The starting design was a 121-residue nanobody that sat against the strands and neighbouring helices of an N-acetyltransferase from Akkermansia. All structures and binding outcomes described here were computed predictions, not measurements.

Target sequence: MDSALLRNHDGAMIQQASREDFPAILKLQFLAFGEVAERLGLSTIPPLEQTLEQLQEEARNSVFLKYTENGRIVGSVRGCLDGRNACHVGKLIVDPSCRNRGLGRKLMQALEEHFRGQVAAYLLFTSADTPETLHLYRKLGYAELYRKEAGGMTTVFLEKKA

Starting binder sequence: ELQLVESGGGLVQAGGSLTVSCAASGSTDNIYLMGWSRQAPGKERELVAEIRDDGSAVYADTVKGRFTISRDNAKNTLYLQMNSLKPEDTAMYYCAALVADPLLENWVRYWGQGTQVTVSG

The two are predicted to dock like this:
Amino acid sequence: MDSALLRNHDGAMIQQASREDFPAILKLQFLAFGEVAERLGLSTIPPLEQTLEQLQEEARNSVFLKYTENGRIVGSVRGCLDGRNACHVGKLIVDPSCRNRGLGRKLMQALEEHFRGQVAAYLLFTSADTPETLHLYRKLGYAELYRKEAGGMTTVFLEKKA
Amino acid sequence: ELQLVESGGGLVQAGGSLTVSCAASGSTDNIYLMGWSRQAPGKERELVAEIRDDGSAVYADTVKGRFTISRDNAKNTLYLQMNSLKPEDTAMYYCAALVADPLLENWVRYWGQGTQVTVSG
């Protein structure tokens, strides 16, 4: 029996989050978006202001996935369905210390696997000023639908049909 | 911030009709879709109908052919026309909106406080 297969299950795992995970997911959100706020020259942005109660309320209508490595949550993504069974994907977050290891791609692929056979499409948006994020989504098969200009900001909307 | 206020609920006899409405105010520019959900006592909240900003709509099987969702974009008001009402339609009816909020970098779902519809007979 090859024990290397068991090592992947023991050391790294993507699972649906439960109520007990939300404090850790919120802490990860603050860590990841703290860097975003710093790059923008802002003291705070709305993802840094979300309370645990607000996150728990969001979770009543969304599936959250967690990436756990050695007992720590180091990544998360969430999705909610609309009445046409399109999955609206939000807040793909990865611990800054774990970048460039493909965790974002793995989380997106796990979300797609979670919804396989249940959804017609995946919808998301991101800033035009995040070329690495746009590159990730394009590599995953997302296609640009349109852009929206507001307040000096360009938002790119993307879709992947299931 | 988006606010949703429902109105038009009330008591109606089985077989009757009622229209409920939902006024949206505040940051209405990024609403992707709006809809109605309902919750009867002791039951889970369930989707009733949903309409995208292109006017296309979907309905729960339990209300198809009896309920019509529509939206007046000029007034930012959502409507649900309910015909051939049954006692099983008795519930608190909630307006909802799904917003693509670029500042929050997330899809945000907003809910109203609900309006009661009671079908007797």

Numbering ran sequentially along each chain, with no antibody scheme. The binder's CDR1 reached target H88, L123 and K148, and its CDR2 met target D82, G83 and R84. CDR3 covered the strand residues H88, F125 and F157 and extended to the helical residues F33, P46 and E58. All mutations were in the binder, and each mutant was compared with its parent sequence, the best design up to that point.

The first mutant was R52K/W107L. R52 had formed a salt bridge with target D82, while W107 had packed against target H88, V89, L123 and F125. Predicted affinity fell sharply. No reliable pose emerged, so the loss could have come from the altered cation, the missing indole ring or both.

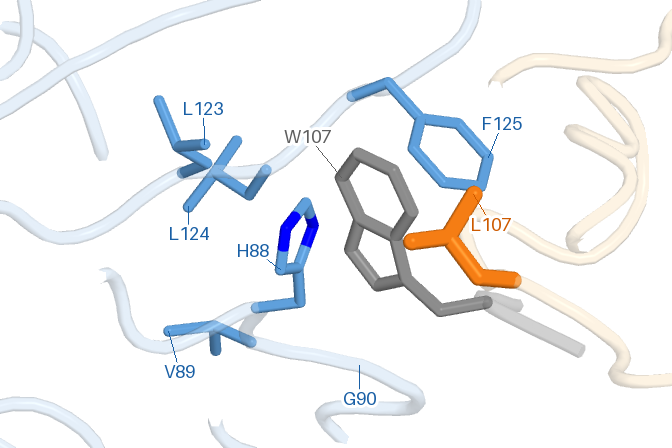
W107L beside target H88, V89, L123 and F125, with the old side chain gray, the new one orange and target residues blue. Each close-up shows one of several predicted models, with close polar atoms joined by dashes; the text follows the consensus of the predictions, so the two can differ.

E50H/S56Q changed CDR2, where E50 had hydrogen-bonded to the backbone of target G83, close to the like-charged D82, and S56 had hydrogen-bonded to target R84. The swap gave a weaker predicted binder, whose placement was uncertain. Any relief of charge repulsion may have been outweighed by disturbed hydrogen bonds.

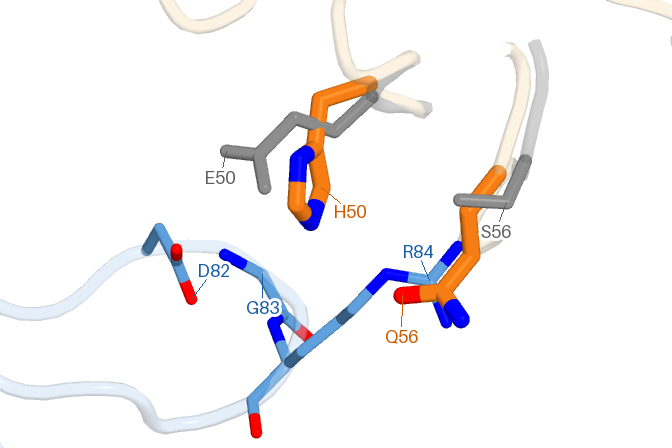
E50H/S56Q laid onto the parent's pose, near target D82, G83 and R84.

S56Y changed only the serine that had hydrogen-bonded to target R84. Its predicted effect on binding was unfavorable. The complex could not be modelled with confidence, but a bulky ring may fit poorly where a small hydroxyl met the arginine.

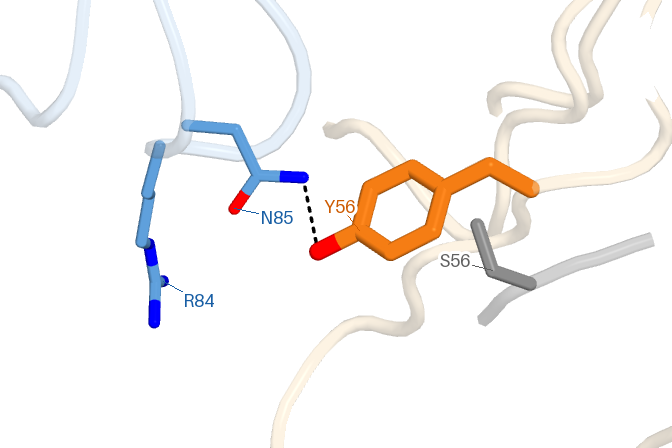
S56Y beside target R84 and N85.

W107N replaced the tryptophan that lay across target H88, L123 and F125 and hydrogen-bonded to the V89 backbone. With it in place, the binder was expected to bind far worse. No dependable pose was found; a small amide presumably could not cover this largely nonpolar patch.

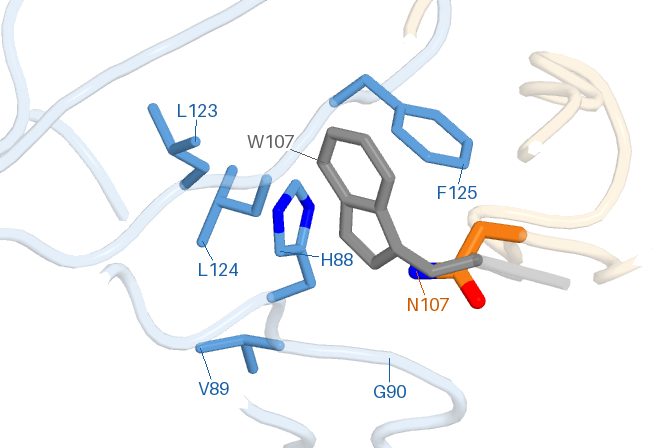
W107N beside target H88, V89, L123 and F125.

W107L alone placed a leucine at the same site over target H88, V89, L123 and F125. In predicted binding it greatly underperformed the parent sequence, again without a settled pose. Hydrophobicity alone therefore seemed insufficient, and the site probably needed the indole's broad face, its hydrogen-bond donor or both.

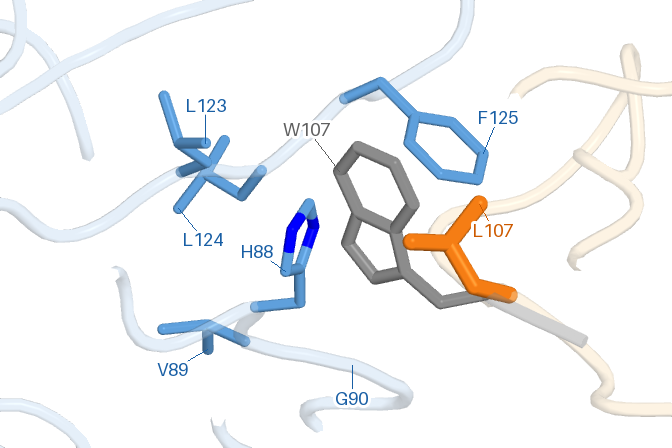
W107L beside target H88, V89, L123 and F125.

L104F/E105G altered CDR3 residues that had rested on target P46 and F33, respectively. Predicted affinity went down. The new contacts were uncertain, and added bulk at 104 could not be separated from lost packing and greater flexibility at 105.

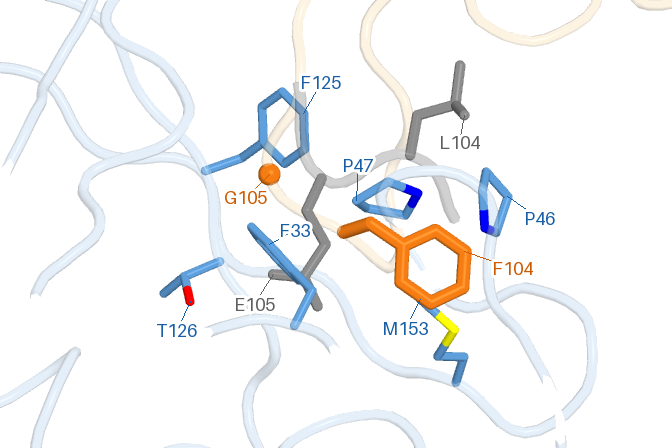
L104F/E105G laid onto the parent's pose, near target F33, P46 and P47.

L98M exchanged a CDR3 leucine that had packed against target H88. The result was a stronger predicted binder, which became the parent sequence. M98 still lay on H88, while binder V58 lost its contact with target G83. The flexible, unbranched methionine may have fitted the histidine better, although the contacts alone did not explain the gain.

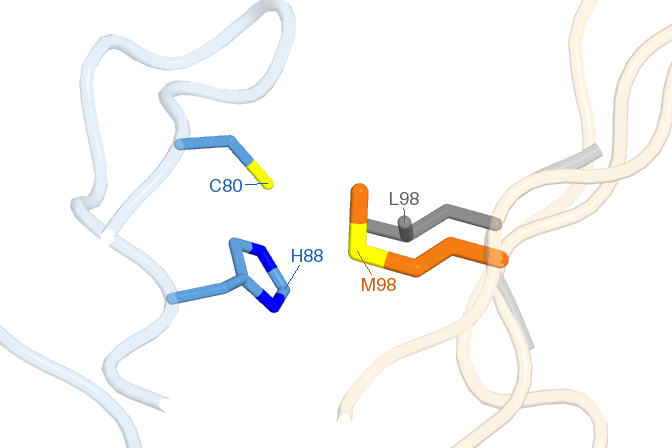
L98M beside target C80 and H88.

V58S replaced a CDR2 valine that had leaned on target R84. Its computed effect on binding was strongly unfavorable. S58 still touched R84, but binder R109 lost its hydrogen bond to the backbone of target L81. Valine's nonpolar bulk may have helped seat the binder in a way that supported contacts elsewhere.

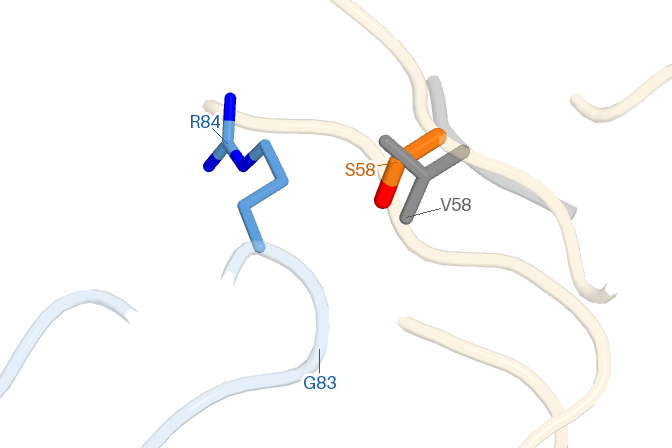
V58S beside target G83 and R84.

L33K put a positive charge on a CDR1 position that had packed against target D82. The mutant was predicted to bind much worse and could not be placed reliably. Despite the nearby acid, burying a lysine may have cost more than any charge pairing returned.

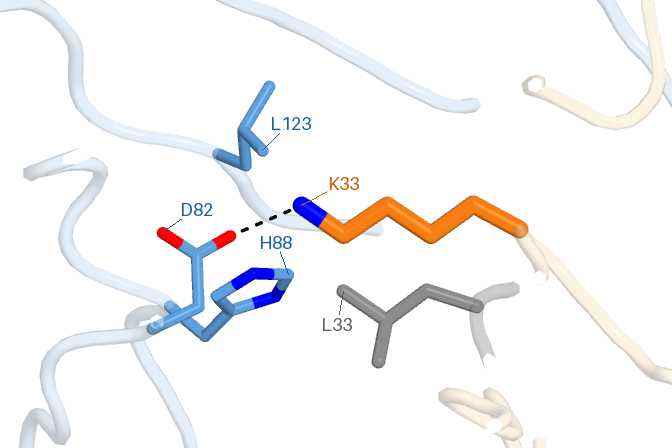
L33K beside target D82, H88 and L123.

S56E/E105T changed the serine bonded to target R84 and the glutamate that touched target F33 and shared a backbone hydrogen bond with target K91. Modelled binding fell far short of the parent sequence, with no trustworthy pose. A longer side chain at 56 or a β-branched one at 105 could have been responsible.

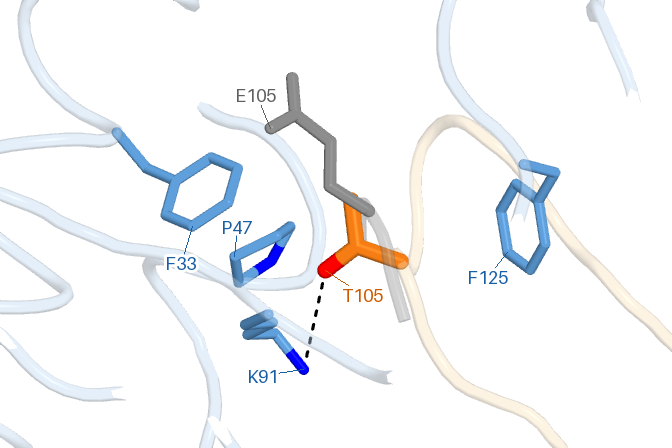
E105T beside target F33, P47, K91 and F125.

N30L replaced a CDR1 asparagine that, in the parent sequence, only grazed target K148 and A150. Predicted affinity rose, and the mutation was carried forward with L98M. L30 packed against target K148, A150 and F157, and binder D29 gained contact with A150. Leucine probably suited the nonpolar surface formed by the alanine, the phenyl ring and the lysine's hydrocarbon stem.

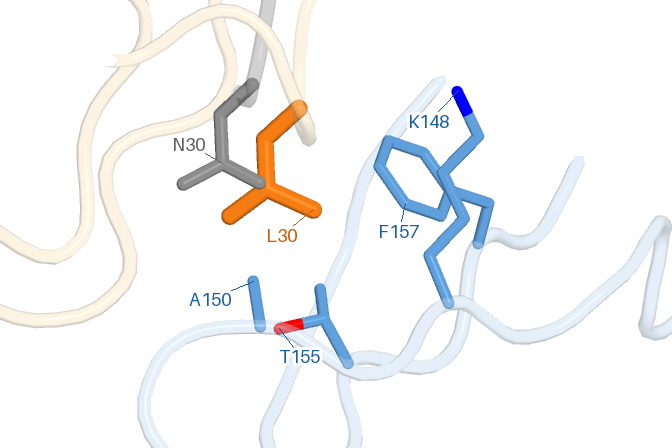
N30L beside target K148, A150, T155 and F157.

R52D/M98T reversed the charge that had paired with target D82 and shortened the side chain on target H88. The swap left a far weaker predicted binder. D52 formed a salt bridge with target R84 instead, and T98 scarcely reached H88. Binder L33 and L103 gained packing, but L104 and N106 lost their hydrogen bonds to target K91 and E58. The new contacts apparently did not repay the losses, though neither mutation could be blamed alone.

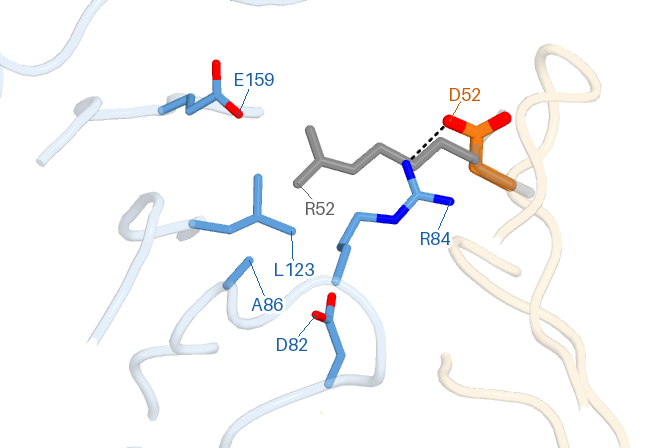
R52D beside target D82, R84 and E159.

L103Q/R109V changed a leucine that had brushed target P47 and M153 and an arginine that had hydrogen-bonded to the backbone of target L81. The predicted effect was strongly unfavorable. Q103 stayed at the fringe, near target P46 and P47, and V109 made no lasting contact. The lost arginine bond was a plausible cause, but it was not tested separately.

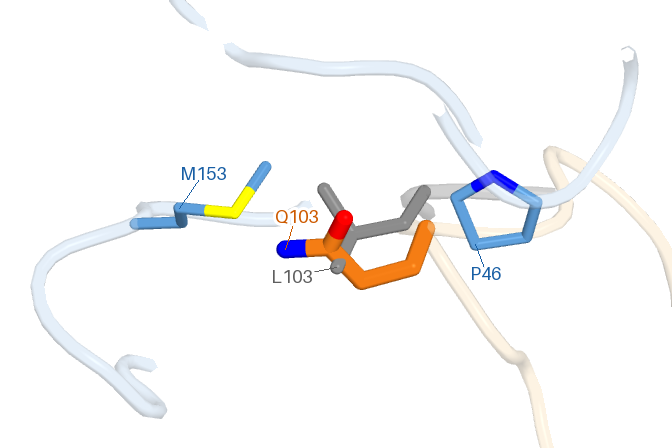
L103Q beside target P46 and M153.

Y32F/E105Y removed the hydroxyl from a ring lying on target H88, L123, Y146 and F157, and replaced the glutamate on target F33. With both in place, the binder was expected to bind better, and it became the parent sequence. F32 kept its contacts and added target L145. Y105 packed against target F33 and P47, although its backbone bond to K91 disappeared, as did the contact of binder L104 with P47. Both mutations plausibly improved the match to nonpolar surfaces, but their separate contributions were unknown.

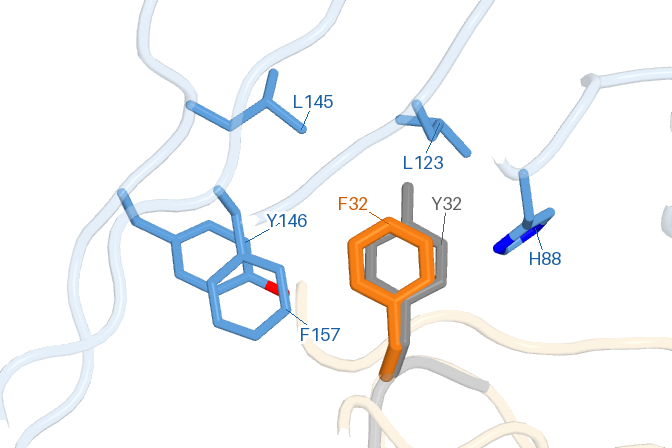
Y32F beside target H88, L123, L145, Y146 and F157.

R52K changed only the arginine, which now formed salt bridges with target D82 and E159. In predicted binding the mutant trailed the parent sequence by a wide margin. K52 still lay against target R84 but made neither salt bridge, and binder D29 and F32 lost packing on target A150, L145 and Y146. Positive charge alone seemed inadequate, probably because spanning the acids required arginine's longer reach and forked guanidinium group.

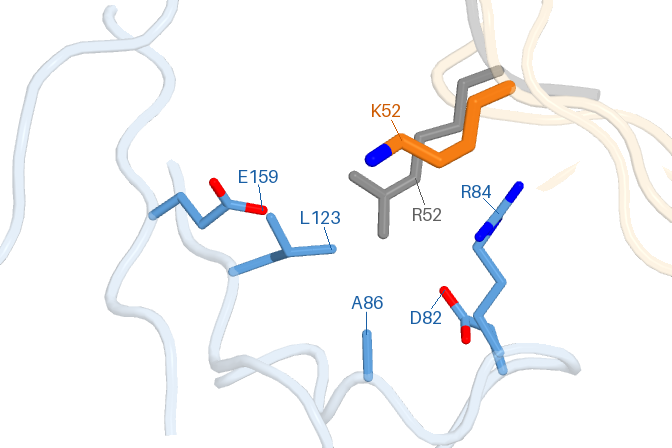
R52K beside target D82, R84 and E159.

M98H/D101W introduced rings in place of the methionine on target H88 and an aspartate in glancing contact with target F125. Predicted affinity dropped steeply. No convincing pose was obtained, leaving a poorer fit at 98 and crowding at 101 as possible explanations.

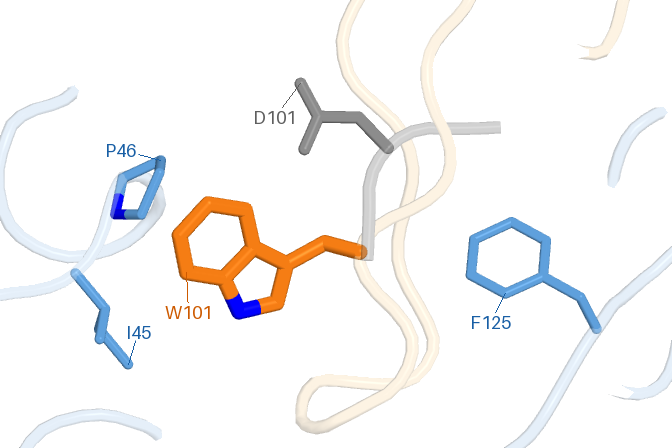
D101W beside target I45, P46 and F125.

L103E placed an acid where leucine had lightly touched target P46, P47 and M153. After the swap, predicted binding was about the same as for the parent sequence, which was retained. E103 only skimmed P46 and P47, suggesting a position exposed enough to tolerate a charge.

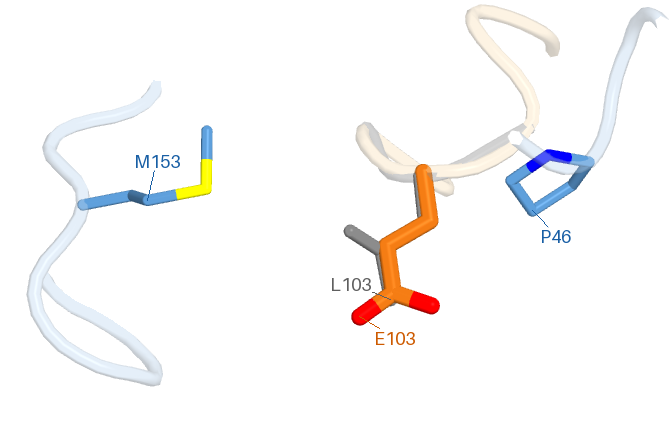
L103E beside target P46 and M153.

F32H/D53G changed the ring that lay on target H88, L123, L145, Y146 and F157, along with the aspartate paired with target K148. The computed effect on binding was strongly unfavorable. H32 kept only H88, G53 had no stable contact, and binder D29 lost its packing on target A150. Reduced nonpolar packing and the missing salt bridge could both have contributed.

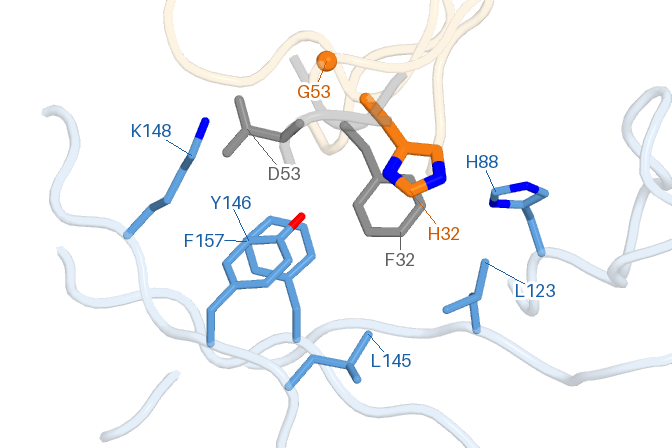
F32H/D53G beside target H88, L123, L145, Y146, K148 and F157.

The best design overall carried N30L/Y32F/L98M/E105Y. It was predicted to bind far better than the starting design, and its interface was modelled with confidence.

Final binder sequence: ELQLVESGGGLVQAGGSLTVSCAASGSTDLIFLMGWSRQAPGKERELVAEIRDDGSAVYADTVKGRFTISRDNAKNTLYLQMNSLKPEDTAMYYCAAMVADPLLYNWVRYWGQGTQVTVSG

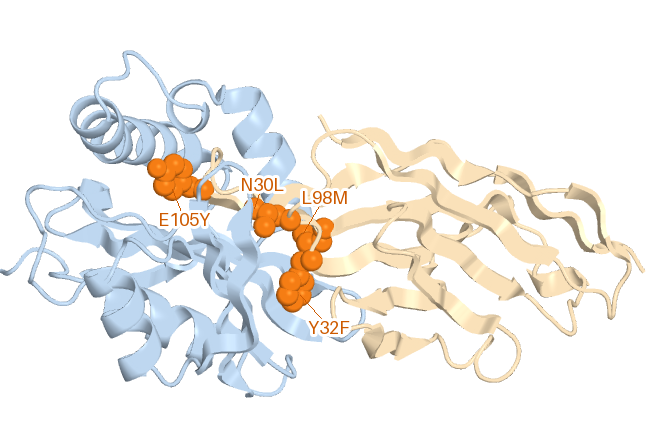
The final complex, with the target pale blue, the binder pale orange and the side chains of N30L/Y32F/L98M/E105Y as orange spheres.

Taken together, the predictions favored a binder that covered the target's strands with nonpolar side chains. Tryptophan at binder position 107 lay over target H88, L123, L124, F125 and F157 while bonding to the V89 backbone. Methionine was preferred at 98, against target H88, and leucine at 30, against target K148, A150 and F157. Phenylalanine at 32 and tyrosine at 105 were favored as a pair, the former on the strands and the latter on target F33 and P47.

Around this patch, the predictions favored arginine at binder position 52 for target D82 and E159, with a small serine at 56 and valine at 58 against target R84. Binder D53 and R109 also seemed worth keeping, though that evidence came from double mutants, while position 103 tolerated an acid. The predictions argued against shrinking W107, substituting lysine at 52 or 33, enlarging S56, or trading V58 for a small polar residue.